Engineer: The target is the ribonuclease P protein component from unclassified Flavobacteriaceae: MFSLPKLFRLKNENQIKLLFDKGKTITYGGITLKYLQTNDELKVGFSAPKRRFPKAVLRNKIKRRMRESFRLQYREILGVDFKGLGYFIFTSKKEVKTSDVHRTFTNILTKWKNSEA

The starting minibinder is: QLTKEEIKKLLKYAFQYAEKIKNSDEEEKEKIRQFIEYLLIEWLRLKDNDDDDDDDDDDLFDLLILFYSDPDSEEVNEYYEDYFNNQ

In silico complex, binder last:
Amino acid sequence: MFSLPKLFRLKNENQIKLLFDKGKTITYGGITLKYLQTNDELKVGFSAPKRRFPKAVLRNKIKRRMRESFRLQYREILGVDFKGLGYFIFTSKKEVKTSDVHRTFTNILTKWKNSEA
Amino acid sequence: QLTKEEIKKLLKYAFQYAEKIKNSDEEEKEKIRQFIEYLLIEWLRLKDNDDDDDDDDDDLFDLLILFYSDPDSEEVNEYYEDYFNNQ
């Protein structure tokens, strides 16, 4: 089983400050990626809003689906030595828009890779 | 020196003001953005190392990120309304 990159931690204030000030954005298919180039190993985080999905079981399911789509695709699309910080926010209102989370991630990761070219 | 809860309360007030003036003077918008950034960093500095992934704090952080990415988007406006005005 592949290991995922370590989840983004909110307590790294320098990275958060840079993300807030200089982070770039990709929005596709009801998911928004806020991202930043770094010199450190790839780190990613996943979020689903409590206001729209008050039940933790559903929020964790949404986050798990995003994590799995990322895990399955990031090495091929971004590259094994890709460096960066990514924060994925589920911005869709409900599940119909996420019936193909995998395809959404293919598009977002491809755009992320191309933004560094 | 403020508590974590006091800083979060100030951050919410500052954010509501930022949304109110989002179509106003660029100098005032930048001043409030810098103040929000300061409050955000102080708030995150005071969080314990045992952060909870399902904390309501994640929604506020996400909304701030989305707002300063595209403050006029309908999706961001709906998220803002969900957070502050609806249950």
């Amino acid at each position: 089983m592949f290991s995922l990159p370590k989840l983004f931690r909110l307590k790294n204030e320098n990275q958060i400050k840079l993300l807030f000030d200089k982070g770039k954005t990709i929005t596709y298919g009801g998911i928004t990626l806020k991202y930043l180039q770094t010199n450190d190993e790839l780190k990613v985080g996943f979020s689903a809003p409590k206001r729209r999905f008050p039940k933790a079981v559903l929020r964790n399911k949404i986050k798990r689906r995003m994590r799995e789509s990322f895990r399955l695709q990031y090495r091929e699309i971004l590259g094994v030595d890709f460096k960066g910080l990514g924060y994925f926010i589920f911005t869709s209102k409900k599940e119909v828009k996420t019936s193909d989370v995998h395809r959404t991630f293919t598009n977002i990761l491809t755009k992320w890779k191309n933004s560094e070219a | 020196q403020l508590t974590k809860e006091e800083i979060k309360k100030l951050l919410k007030y500052a954010f509501q003001y930022a949304e109110k003036i989002k179509n106003s003077d660029e100098e005032e918008k930048e001043k409030i953005r810098q103040f929000i950034e300061y409050l955000l960093i102080e708030w995150l500095r005071l969080k314990d190392n045992d952060d909870d992934d399902d904390d309501d704090d994640d929604d506020l952080f996400d909304l701030l990120i989305l707002f300063y990415s595209d403050p006029d988007s309908e999706e961001v406006n709906e998220y803002y309304e969900d957070y502050f005005n609806n249950q």

Analyst: Every structure and outcome here is a computed prediction, not a lab measurement.

Engineer: How does the first step, L40F+I41Y+Y79F on the binder, fare?

Analyst: It ranks far worse than the start. L40 originally rests on target F20, I41 on target E13 and K17, and Y79 on target P49. The variant has no reliable placement, so I can't single out an edit.

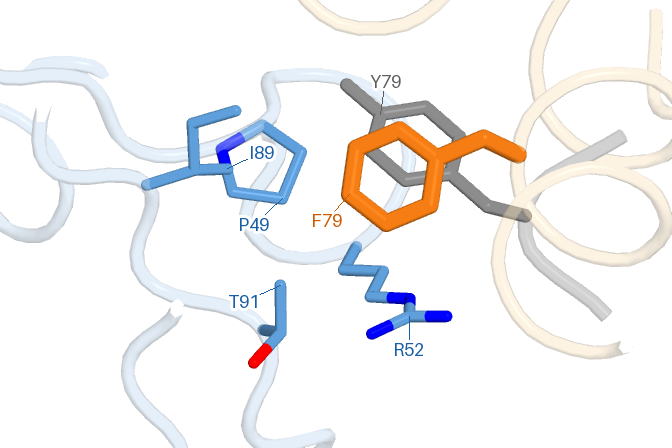
Binder edit Y79F, old side chain gray and new orange, with target P49, R52, I89 and T91 in blue. Dashes in these pictures mark polar contacts in a single prediction; only those that persist from model to model count as bonds in the text.

Engineer: And D53N+D59G+D62E?

Analyst: Far worse than the parent, meaning the best design so far. D53 has no steady contact, but in helix 3, D59 hydrogen-bonds to the target's K50 and R51 backbone, and D62 to its S47 and Y87. Removing one side chain and lengthening the other may break these bonds.

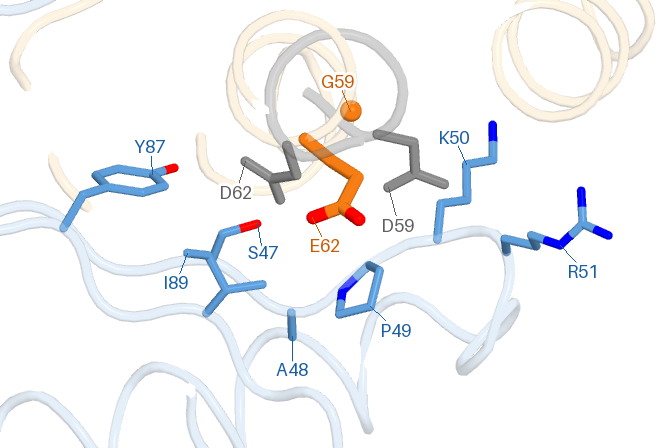
D62E and D59G with target S47, K50, R51 and Y87.

Engineer: What about R45V+D53N+F61E?

Analyst: That also ranks far worse. Valine cannot keep R45's salt bridge to target E13, and glutamate puts charge where F61 meets target L10, I16 and Y87. Either could be costly.

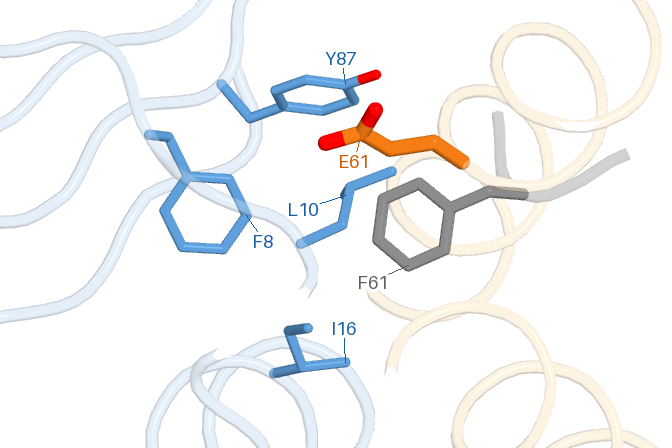
F61E overlaid on the parent's pose, with target L10, I16 and Y87.

Engineer: I36W+I41R+L66F?

Analyst: Far worse, with no dependable pose. I36 grazes target F20, I41 lies against target E13 and K17, and L66 fits against target T32, I89 and T91. All three replacements are larger, so crowding is possible.

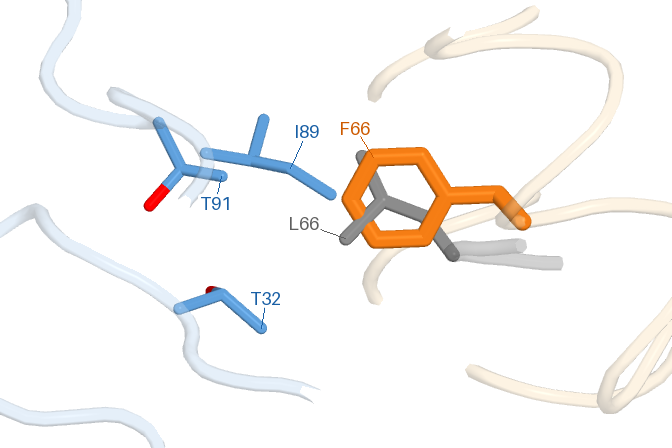
L66F with target T32, I89 and T91.

Engineer: How does L40F+D48L do?

Analyst: It ranks far worse. Both sit in helix 2, where L40 touches target F20 and D48 has no steady partner. The contacts don't explain the drop.

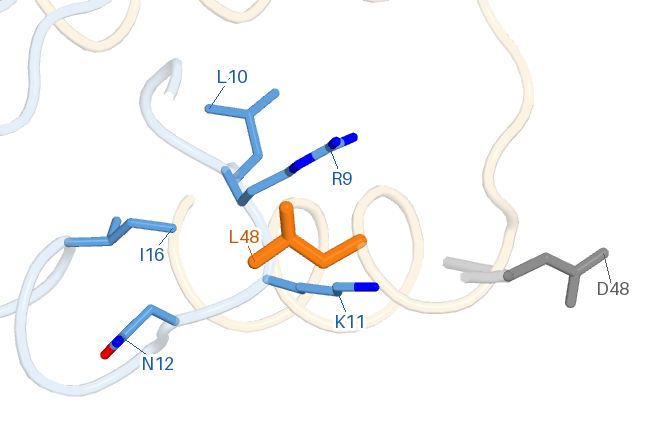
D48L overlaid on the parent's pose, with target L10, K11 and N12.

Engineer: F61Y+Y68E+D82E?

Analyst: Again far worse. The edits add a hydroxyl at F61's largely nonpolar contact, replace the ring that Y68 sets against target F20, and lengthen the acid paired with target R52. Their effects can't be separated.

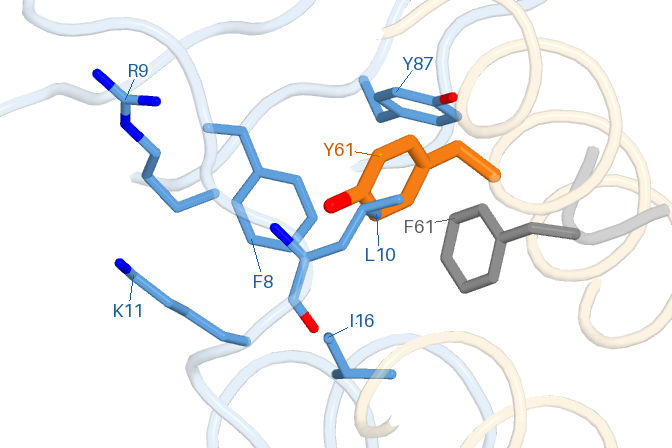
F61Y overlaid on the parent's pose, with target L10, I16 and Y87.

Engineer: What happens with L40V+N49P+F61D?

Analyst: The design ranks far worse. Valine offers target F20 less surface, proline may distort helix 2 near target K11, and aspartate brings charge toward target L10 and I16.

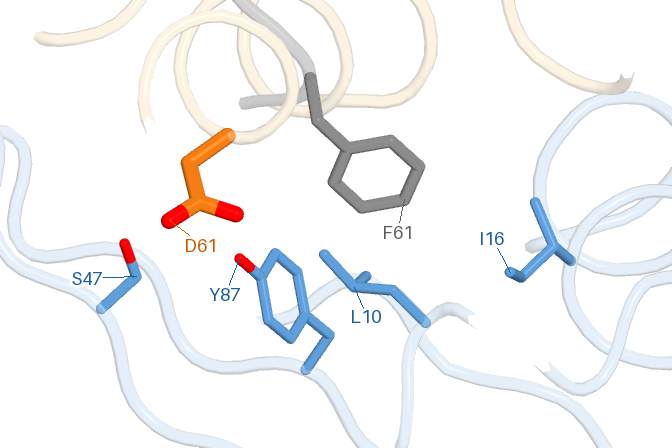
F61D overlaid on the parent's pose, with target L10, I16 and Y87.

Engineer: And R45M+F61Y+E75R?

Analyst: Far worse, so the start remains the parent. Methionine can't form the salt bridge to target E13, and E75R puts positive charge near target R52. F61Y has now appeared in two large drops, though never alone.

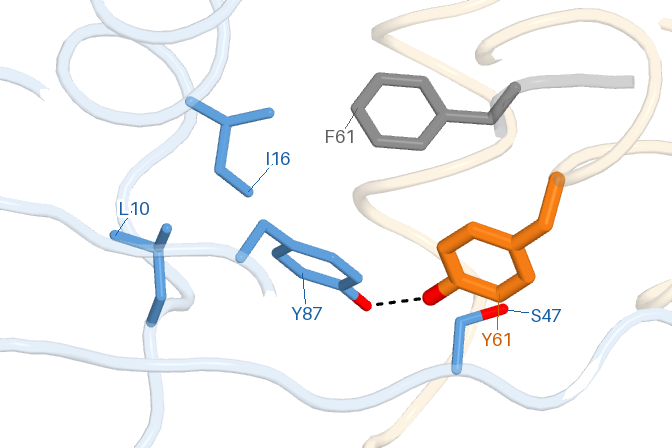
F61Y with target L10, I16, S47 and Y87.

Engineer: What about Q16D+D58Q+L63S?

Analyst: This ranks better and becomes the parent. In helix 3, D58 only brushes target L10, whereas Q58 hydrogen-bonds to target Y87. Binder positions 16 and 63 have no steady contact before or after, so that bond is a plausible but unproven cause. Elsewhere, binder R33 and I65 gain hydrogen bonds to target F20 and K34, while binder D56 loses its salt bridge to target R51.

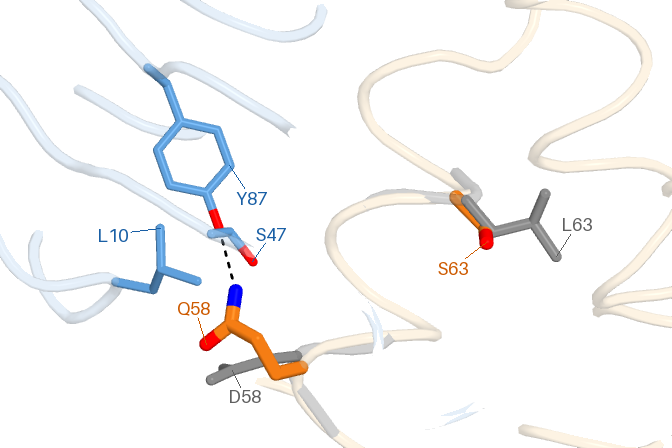
D58Q and L63S with target L10, S47 and Y87.

Engineer: How does L40F+I41Y do on this parent?

Analyst: It ranks about level and isn't kept. F40 reaches target I16 as well as F20, and Y41 turns a faint contact into packing against target K17 and a hydrogen bond to target D21. Binder R33, I36 and E75 lose contacts, perhaps cancelling the gains.

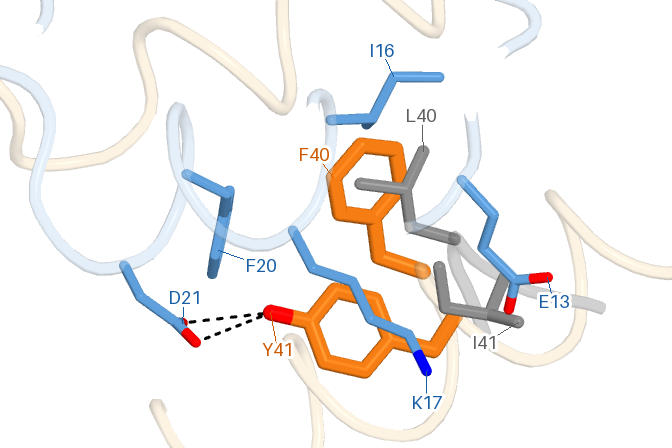
I41Y and L40F with target I16, K17, F20 and D21.

Engineer: E37K+F61M+V76E?

Analyst: Far worse, with no trustworthy pose. Lysine could relieve E37's like-charge pairing with target D21, but methionine removes the ring against target L10, I16 and Y87, and glutamate puts charge where V76 meets target T27.

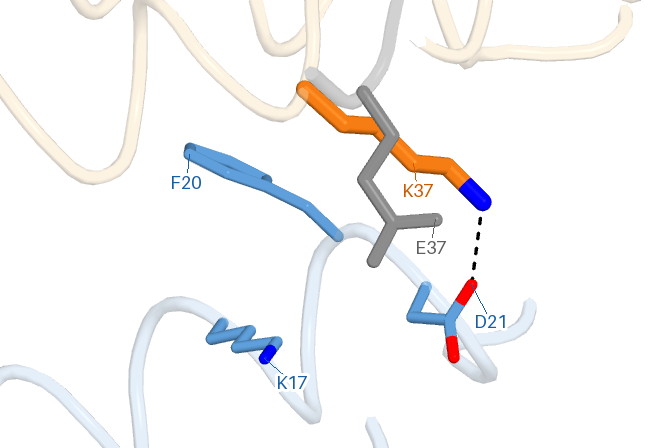
E37K with target K17, F20 and D21.

Engineer: And D55Q+D59W+N86Y?

Analyst: That ranks far worse. D55 leans on target K50, and N86 skims target R51. Tryptophan probably can't reproduce D59's bonds to the target backbone, which would also fit the earlier glycine result.

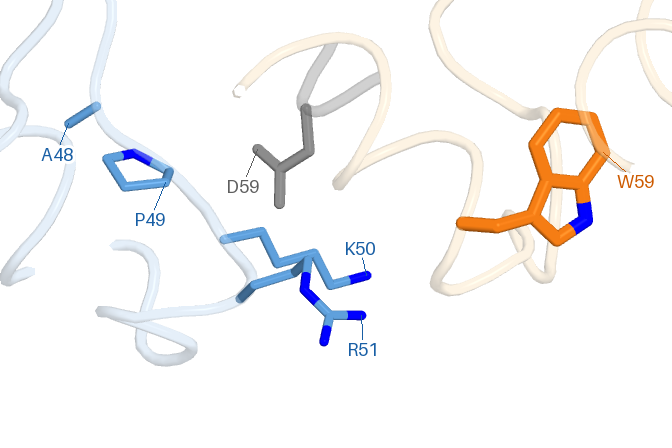
D59W overlaid on the parent's pose, with target P49, K50 and R51.

Engineer: What does L40F+Y79F give?

Analyst: A better ranking, and both edits carry forward. F40 adds target I16 to its contact with target F20, though binder I36 loses its own packing there. In helix 4, F79 keeps tyrosine's contacts with target P49, I89 and T91. Shedding the hydroxyl may suit that mostly nonpolar patch, but neither edit is tested alone.

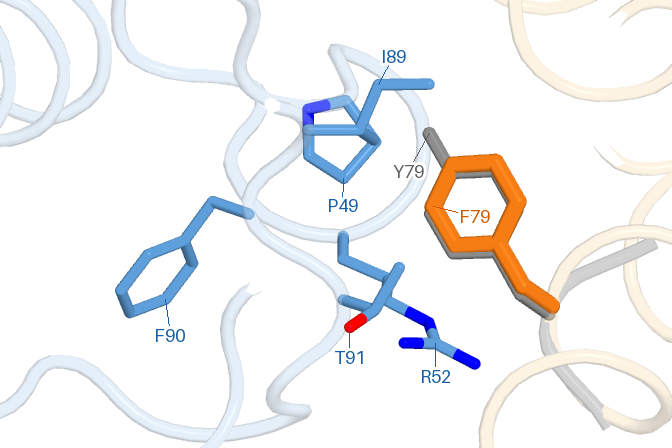
Y79F with target P49, I89 and T91.

Engineer: What about E37K+I41Y?

Analyst: It ranks far worse, although K37 replaces a like-charge pairing with a salt bridge to target D21. Y41 keeps I41's contact with target K17 but not E13. Binder R45 also stops packing against target E13, and binder R33 lets go of target F20. Those losses may outweigh the bridge.

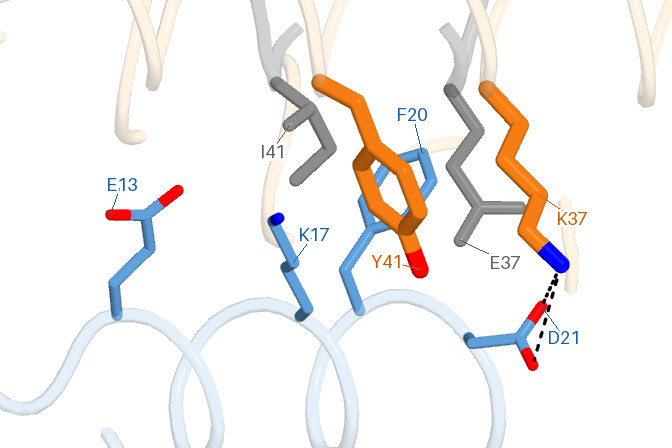
E37K and I41Y with target E13, K17, F20 and D21.

Engineer: I32V+I41Y+S69D?

Analyst: Far worse, with no reliable placement. I32 has no steady contact, I41 covers target E13 and K17, and S69 hydrogen-bonds to target K34. Aspartate might seem a match for lysine, but it may not fit where serine does.

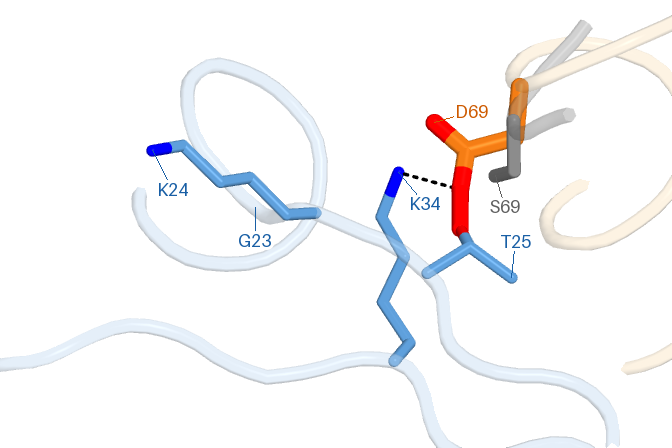
S69D with target T25 and K34.

Engineer: And D55N+S69D?

Analyst: This too ranks far worse. Suspicion of S69D grows, but D55N also removes a negative charge beside target K50, so the cause stays uncertain.

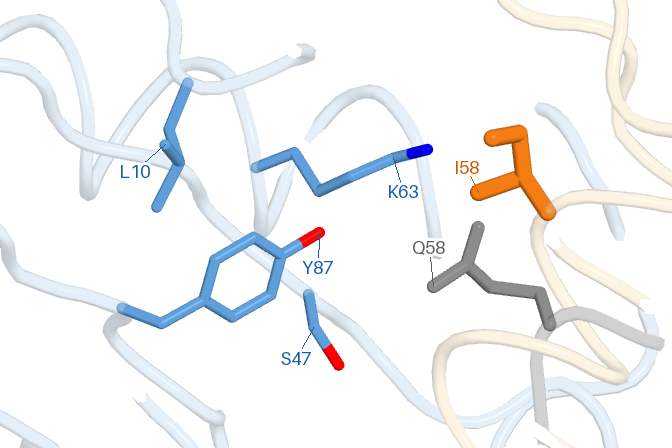
Q58I with target L10, S47, K63 and Y87.

Engineer: How about Q58I+L66A, the step that comes just before that pair?

Analyst: Far worse than the same parent. Isoleucine cannot make Q58's hydrogen bond to target Y87, and alanine probably falls short of target I89, which L66 covers.

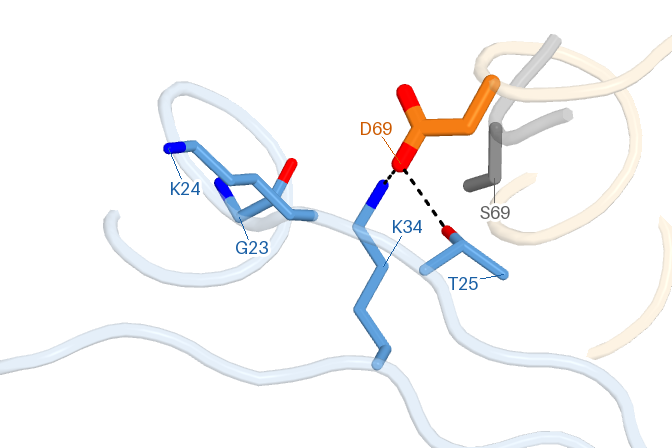
S69D with target G23, K24, T25 and K34.

Engineer: K47V+S73L?

Analyst: It ranks far worse. K47 in helix 2 only grazes target L10, and S73 in a loop only grazes target T27. Such light contacts don't explain the result.

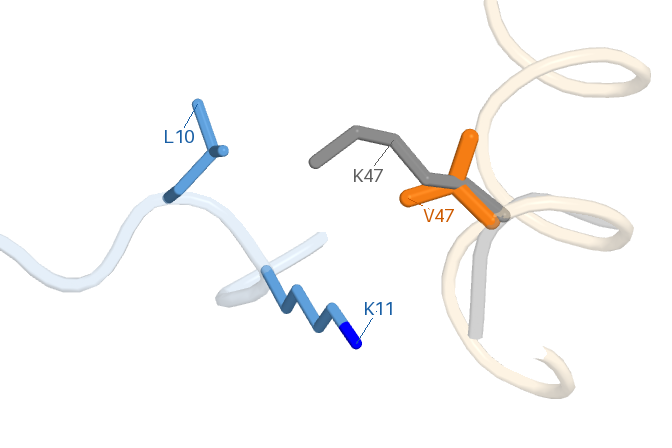
K47V overlaid on the parent's pose, with target L10 and K11.

Engineer: What about E37K+I41Y+D48L?

Analyst: It ranks better, and all three are kept. K37 again forms a salt bridge with target D21, and Y41 lies on target K17. Where D48 hardly reaches target K11, L48 settles against target E13. Binder S63 gains a hydrogen bond to target R51 and binder I65 gains target F20 and Y87, while binder R33 and F40 lose target F20 and I16, respectively.

The same parent with only E37K+I41Y ranks far worse, so D48L makes the difference here, perhaps by restoring packing on target E13 and removing an acid near it.

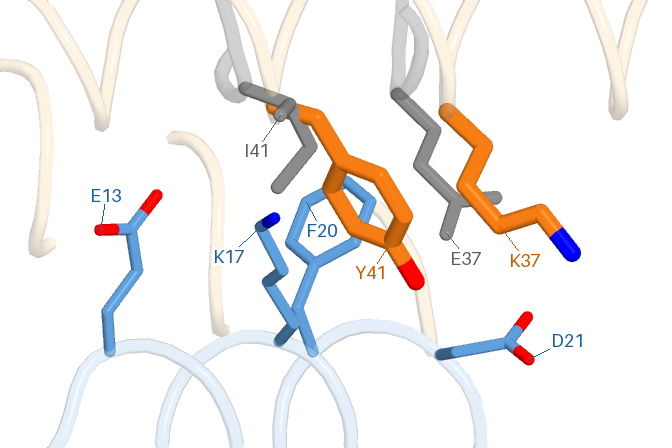
E37K and I41Y with target E13, K17, F20 and D21.

Engineer: Which design is best overall?

Analyst: The one carrying Q16D+E37K+L40F+I41Y+D48L+D58Q+L63S+Y79F, which ranks far better than the start and has a confidently predicted interface: QLTKEEIKKLLKYAFDYAEKIKNSDEEEKEKIRQFIKYLFYEWLRLKLNDDDDDDDDQDLFDSLILFYSDPDSEEVNEFYEDYFNNQ

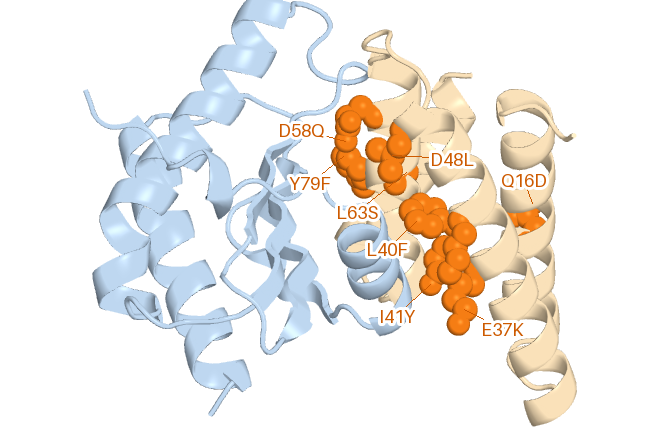
The final complex, target pale blue and binder pale orange, with side chains that differ from the start as orange spheres.

Engineer: What does this target want from a binder?

Analyst: The predictions favor a helix 3 that combines nonpolar packing with precise hydrogen bonds. Binder F61, I65 and L66 cover target I16, F20, Y87 and I89. Binder Q58 and D62 bond to target Y87, binder D59 to the target's K50 and R51 backbone, and the small binder S69 to target K34.

In helix 2, they favor rings at 40 and 41 against target F20 and K17, and lysine at 37 opposite target D21, provided leucine at 48 comes along. In helix 4, they favor phenylalanine at 79 on target P49 and I89, with acids at 78 and 82 facing target K93, R51 and R52.

They disfavor designs that replace binder F61, D59, D62 or L66, or put aspartate at 69, though all that evidence comes from combined edits. Context matters too: L40F, I41Y, Y79F and D48L all appear in far worse variants of the start, yet belong to the design the predictions favor most.